Scientist: The target is Up-regulated during septation protein 1 domain-containing protein, from sordariomyceta.

Target sequence: MSTDEIEVLRRQAMGQATQFGVLKSKDVDILSWELYSLDERCEYLRQTLRNLSSGRRNLQDRICMYLHSPRLAQFSHESLLKQEEALSELNMSIDDWIARQERAENRRTRVRQKLLEHIAATLMLDPRAGLRRRQSRKLHV

Starting minibinder: MIEELKELLAFIEIKEAILKEAKEKIEAVSGGKSPSLKELAAEIDDWSRELAEEKKEVEKELKEEEEEEAK

Modelled complex:
């Protein structure tokens, strides 16, 4: 097979890749940067939730120590109510951050899946592909 | 026959080039730091290895067909 014939085949293959919606080089770059950004965001959310959970544990421990103190008679009803209200607000904040984490993790999974689908579609390219040609989609049908 | 095998070989080489370009872009983005991109690059390496095996099989068939036609 001559060099010219091989080059014709390569142009045909690249035409097929473009027409079948295999991601362009630019799209791979965009999704890769998004995935990197999502990795960083998911780590930030994880660390934030770890810190909030630690704060919740510390507040719970303080309330518990107060209630078990031999000096309970010095205990202030108002001080305990303020601590319980702070705990309630912290629980609501933690729930909000959990929802943010779930959304970021789901988006990361979707972006990773798009990149995998691009690579898998590349593996399915076939010189004899039976897919109706791009011209069929463009009104040749 | 021989022409069909040559077409298949050309497509395998195109697949290899696309996978190589994708891996290069992915690695450039992370500098090797993103866990998700590192896992993706490893997956691309696995698929490139499978393509290399398929390429060897096609090259073997092409050589056999060319030898048969020479007779």

Colleague: All structures and binding effects here are computed estimates that experiments would have to confirm.

Scientist: Suppose the binder carries isoleucine 14 to leucine and valine 29 to isoleucine. Does it become a poorer binder?

Colleague: No, a better one is predicted, and it becomes the current lead. Both substitutions sit in the first helix. Leu14 loses steady contact with target Arg10 and Ala13, while Ile29 keeps target Ser32 and Trp33 but drops Tyr36. These contacts don't explain the gain.

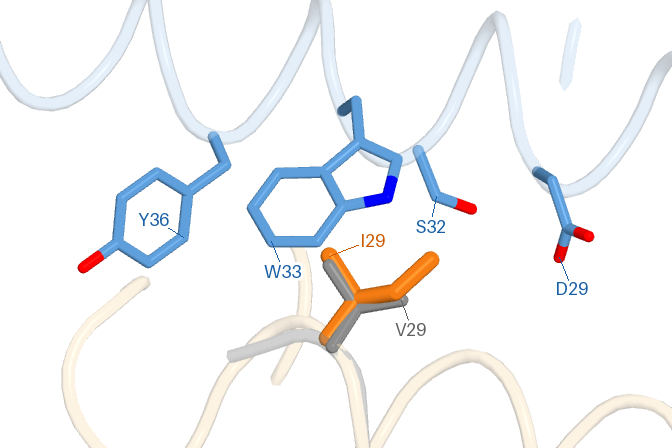
Valine 29 to isoleucine by target Ser32, Trp33 and Tyr36, with the old side chain gray, the new orange and the target blue. Only one of the repeated predictions is pictured each time, with dashes for its possible hydrogen bonds; the text follows the consensus of the predictions, so the two can differ.

Scientist: What does serine 36 to glycine do to the strength of the complex?

Colleague: It is predicted to weaken it greatly, leaving no reliable binding arrangement. Ser36, early in the binder's second helix, touches target Leu35 and hydrogen-bonds to target Asp39 through both backbone and side chain. Glycine probably costs the hydroxyl's bond and loosens the helix.

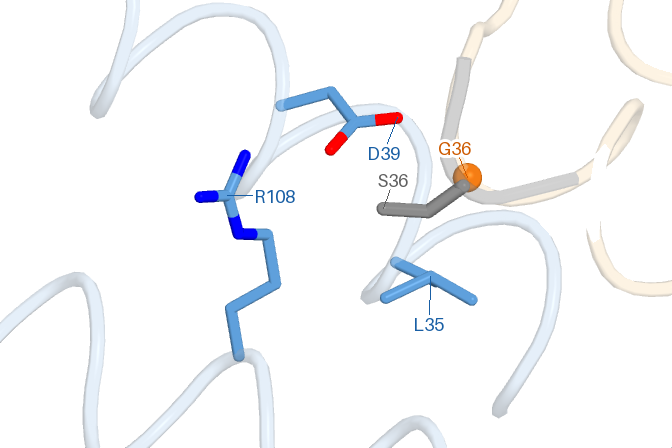
Serine 36 to glycine near target Leu35 and Asp39.

Scientist: Is serine 36 to alanine, with glutamate 54 to phenylalanine, an improvement over the current lead?

Colleague: No, it's a large predicted step backward, again without a dependable placement. Alanine suits a helix but also lacks the hydroxyl, which fits a need for that bond to target Asp39. Binder Glu54 has no steady contact to lose, though its replacement could still contribute.

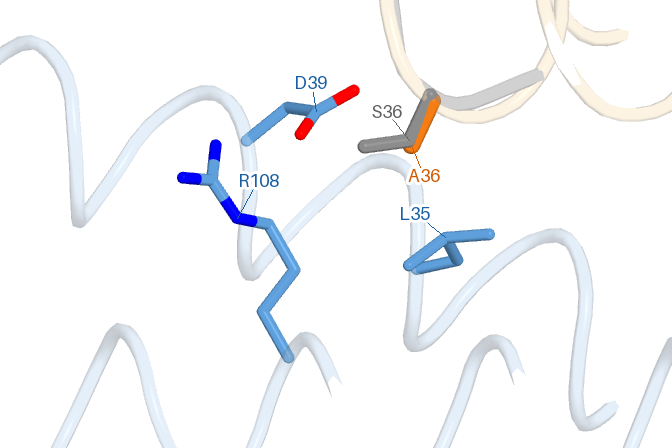
Serine 36 to alanine near target Leu35 and Asp39.

Scientist: Would isoleucine 26 to valine plus lysine 33 to valine outcompete the current lead?

Colleague: No, it is expected to lose badly. Binder Ile26 grazes target Ser32 and Ile119, and valine reaches only Ser32. In the binder's loop, Lys33 lies against target Tyr36, which valine hardly meets. Shortening either side chain may loosen the fit.

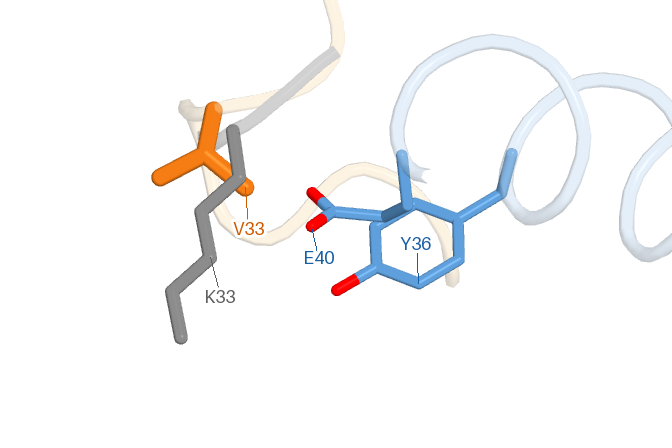
Lysine 33 to valine near target Tyr36 and Glu40.

Scientist: Would ordering methionine 1 to serine give me a better binder?

Colleague: No, a worse one by prediction. Neither residue at the binder's tip steadily touches the target. Contact with target Tyr36 shifts from binder Lys33 to Ile29 and Ser30, but the cause of the loss is unclear.

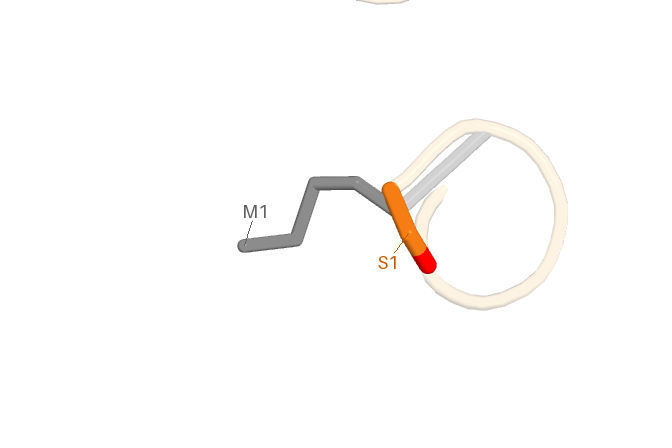
Methionine 1 to serine, with no target residue close enough to draw.

Scientist: Do isoleucine 18 to glutamate and isoleucine 29 to aspartate make it bind better?

Colleague: No, predicted binding is far worse, and the model cannot place the binder with confidence. Binder Ile18 rests on target Thr122, and Ile29 on target Ser32 and Trp33. Burying a charge at either spot is probably costly, and target Asp29 nearby could add repulsion.

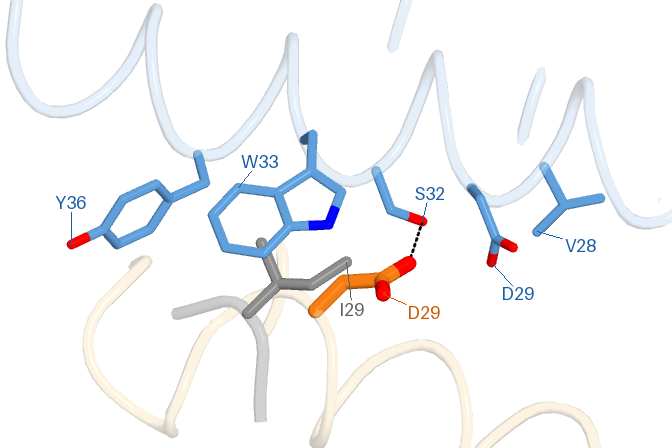
Isoleucine 29 to aspartate near target Asp29, Ser32 and Trp33.

Scientist: Suppose tryptophan 47 to serine is present. Is the binder poorer?

Colleague: No, it is predicted to be better, and this becomes the current lead. In the binder's second helix, Trp47 covers target Leu116, Ile119, Ala120 and Leu123; serine keeps only Leu123. Binder Lys15 gains contact with target Thr122. Perhaps removing the bulky ring lets the helices settle, since lost contact alone wouldn't explain a gain.

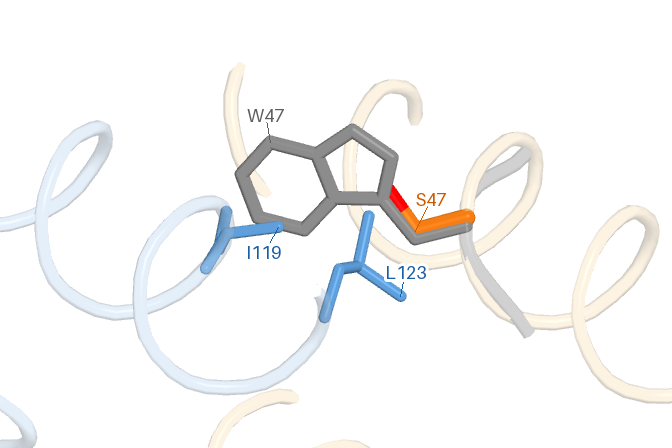
Tryptophan 47 to serine near target Ile119 and Leu123.

Scientist: What do glutamate 7 to valine and isoleucine 29 to threonine do to the complex's strength?

Colleague: Nothing notable is predicted. Binder Val7 adds target Met1 and Pro127 to the existing Leu9 contact. Thr29, branched like isoleucine, keeps target Ser32, Trp33 and Tyr36. Binder Lys25 loses its salt bridge to target Asp29, so small effects may cancel.

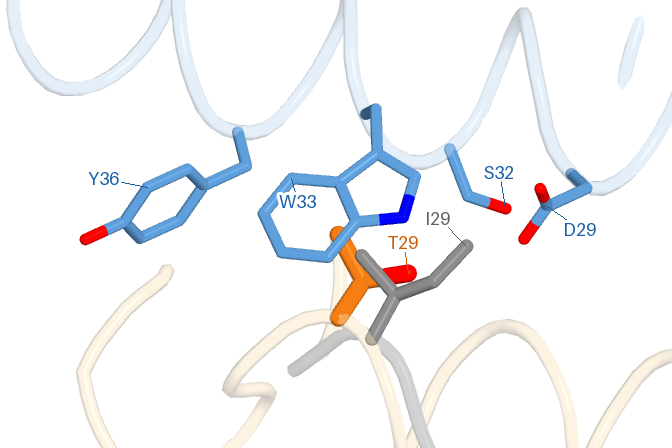
Isoleucine 29 to threonine near target Ser32, Trp33 and Tyr36.

Scientist: Is glutamate 4 to leucine an improvement?

Colleague: No, it's on par in the predictions. Binder Glu4 only brushes target Arg128, and leucine finds no lasting partner, so this position seems to contribute little.

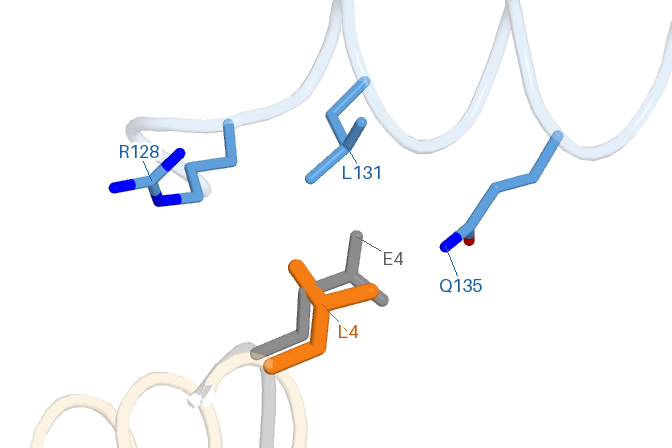
Glutamate 4 to leucine near target Arg128, Leu131 and Gln135.

Scientist: Would leucine 5 to isoleucine outcompete the current lead?

Colleague: Plausibly not; the models look evenly matched. This first-helix position makes no steady target contact with either of these similar hydrophobic side chains.

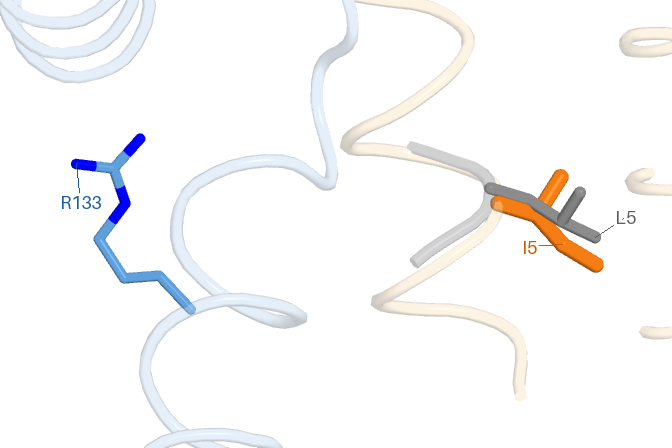
Leucine 5 to isoleucine near target Arg133.

Scientist: Would ordering phenylalanine 11 to leucine with lysine 15 to tryptophan get me a better binder?

Colleague: No, a far worse one is expected. Binder Phe11 spans target Ala13 and the Leu125, Asp126 and Pro127 stretch; leucine retains only Ala13. Binder Lys15 hydrogen-bonds to the backbone of target Leu123 and Leu125, at a helix end where exposed carbonyls suit a positive donor. Tryptophan still touches this region but loses those bonds. Either loss could matter.

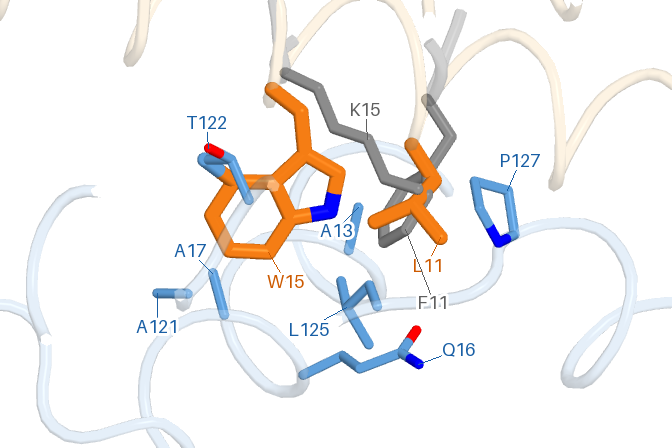
Phenylalanine 11 to leucine and lysine 15 to tryptophan near target Ala13, Thr122, Leu125 and Pro127.

Scientist: Do lysine 25 to valine and leucine 37 to isoleucine improve binding?

Colleague: No, predicted binding is worse. Binder Val25 still touches target Val28 and Asp29, but cannot make lysine's hydrogen bond to Ser25 or salt bridge to Asp29. Binder Leu37 nestles against target Ser32, Leu35 and Tyr36, which isoleucine only skims. Polar bonding and shape may both suffer.

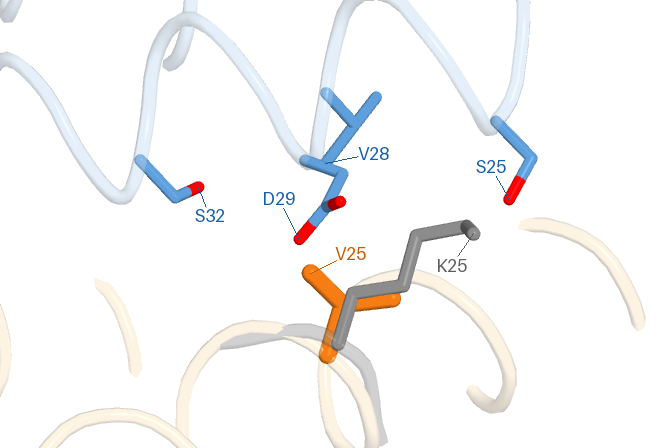
Lysine 25 to valine near target Ser25, Val28 and Asp29.

Scientist: Suppose we have alanine 10 to glutamate and glutamate 61 to aspartate. Is the binder poorer?

Colleague: No, it is modelled as about equally good. Binder Glu10 makes firmer contact with target Met1, while the shorter Asp61 gives up a salt bridge to target Arg134. Both contacts may be peripheral, or they may offset each other.

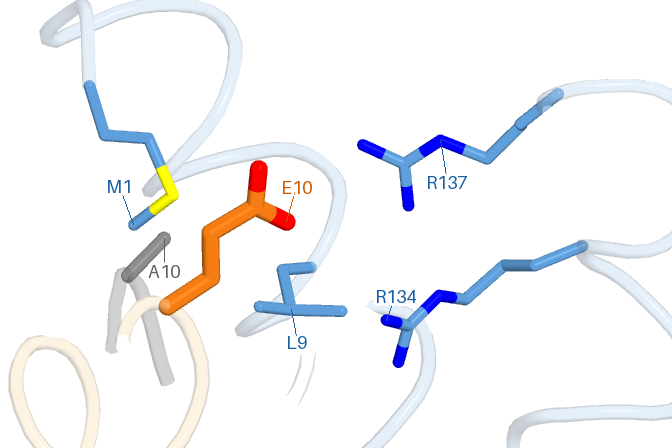
Alanine 10 to glutamate near target Met1 and Leu9.

Scientist: What do methionine 1 to aspartate and leucine 8 to glutamate do to the complex?

Colleague: Nothing notable to its predicted strength. Binder Met1 scarcely reaches target Gln135, and Leu8 has no steady partner. Neither acid engages the target, which probably explains why charge is tolerated here.

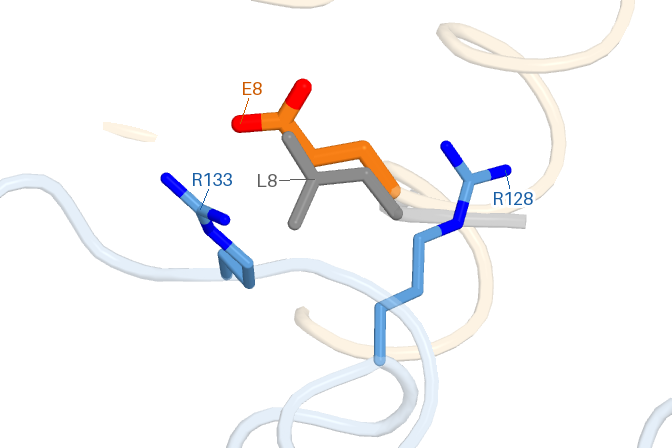
Leucine 8 to glutamate near target Arg128 and Arg133.

Scientist: Is isoleucine 29 to valine an improvement over the current lead?

Colleague: No, it's predicted to be on par. Restoring the binder's original valine preserves contact with target Ser32, Trp33 and Tyr36. That hints that Leu14 mattered more in the first variant, though the binder has changed since.

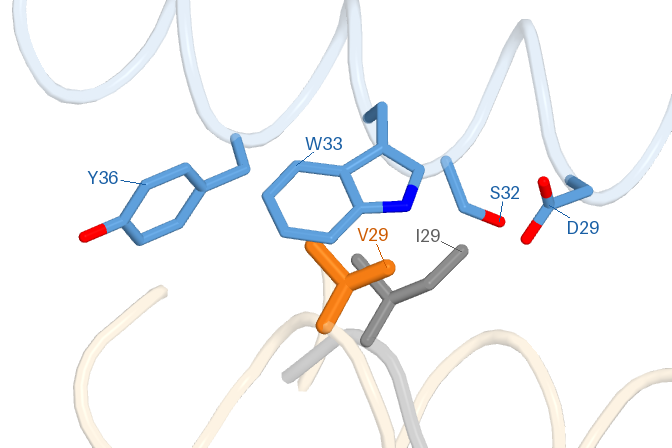
Isoleucine 29 to valine near target Ser32, Trp33 and Tyr36.

Scientist: Would glutamate 7 to isoleucine with lysine 15 to arginine outcompete the current lead?

Colleague: Plausibly not; the predictions are evenly matched. Binder Ile7 adds target Met1 and Pro127, as valine does. Arg15 hydrogen-bonds to the target backbone at Thr122 and Leu123 instead of Leu123 and Leu125. Unlike tryptophan, it seems able to do lysine's job.

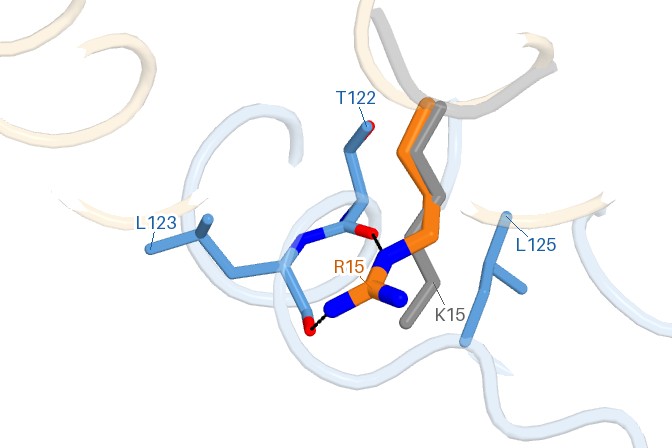
Lysine 15 to arginine near target Thr122, Leu123 and Leu125.

Scientist: Would ordering leucine 8 to alanine with serine 34 to glutamate give me a better binder?

Colleague: No, a worse one is predicted. Binder position 8 stays out of contact. In the binder's loop, Ser34 hydrogen-bonds to target Asp39, whereas glutamate loses that bond and brings negative charge beside target Asp39 and Glu40. Repulsion is the likelier cause, though it isn't isolated.

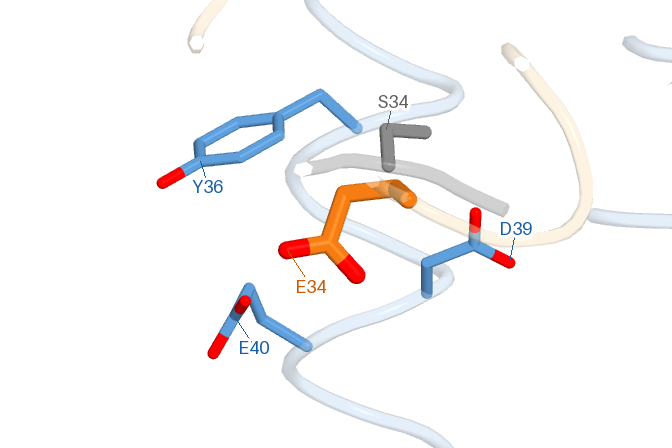
Serine 34 to glutamate near target Tyr36, Asp39 and Glu40.

Scientist: Do isoleucine 26 to phenylalanine and glutamate 50 to leucine make it bind better?

Colleague: Yes, predicted binding goes up, and this becomes the current lead. Where binder Ile26 only grazes target Ser32, phenylalanine sits against both Ser32 and Leu115, plausibly filling space between target helices. Binder Leu50 loses glutamate's faint contact with target Leu123, but might help by stabilizing its own helix.

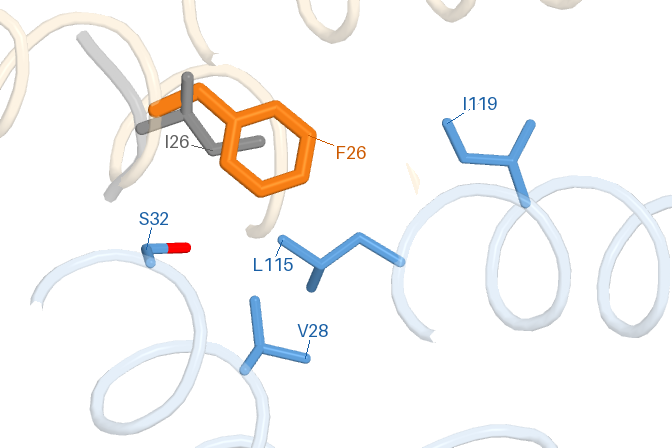
Isoleucine 26 to phenylalanine near target Val28, Ser32, Leu115 and Ile119.

Scientist: Suppose phenylalanine 11 to serine and isoleucine 18 to histidine are present. Is the binder poorer?

Colleague: Yes, a poorer one is predicted. Binder Ser11 keeps target Pro127 but loses Ala13, Leu125 and Asp126, while His18 still meets target Thr122. Losing the broad phenylalanine ring may be responsible, although histidine could share the blame.

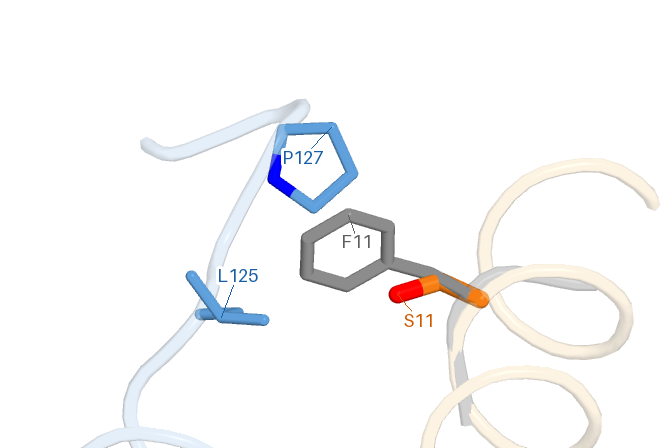
Phenylalanine 11 to serine near target Leu125 and Pro127.

Scientist: Which design comes out best overall?

Colleague: The one carrying Leu14, Phe26, Ile29, Ser47 and Leu50. It has a confidently modelled interface and is predicted to bind far better than the start.

Final sequence: MIEELKELLAFIELKEAILKEAKEKFEAISGGKSPSLKELAAEIDDSSRLLAEEKKEVEKELKEEEEEEAK

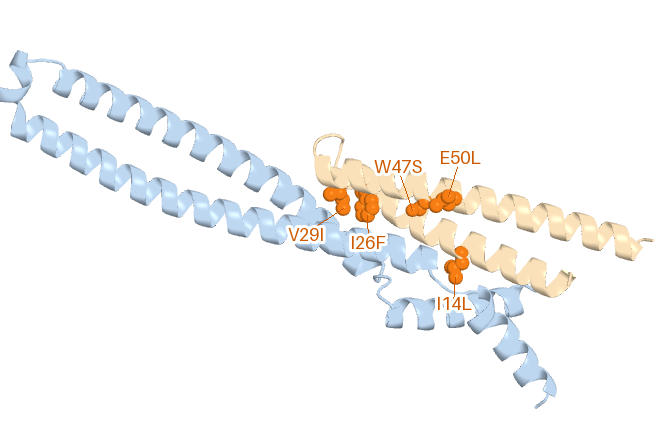
The final complex, with the target pale blue, the binder pale orange and side chains that differ from the start as orange spheres.

Scientist: So what does this target want from a binder?

Colleague: The predictions favor small hydroxyl side chains at binder positions 34 and 36, bonding to target Asp39, and lysine or arginine at 15 for the backbone around target Leu123. They favor phenylalanine at 11 against target Leu125 to Pro127, and at 26 against target Ser32 and Leu115. Binder Ile18, Lys25 and Leu37 look worth keeping, and position 29 accepts isoleucine, valine or threonine against target Trp33. Binder Leu19, Leu40 and Ile44 cover the hydrophobic target face of Leu115, Leu116 and Ile119, though no variant tests them.

The predictions argue against losing the hydroxyl at binder position 36, tryptophan at 15 or 47, and acids at 18, 29 or 34. Of these, only the lessons at 36 and 47 rest on single substitutions, so the others are less certain.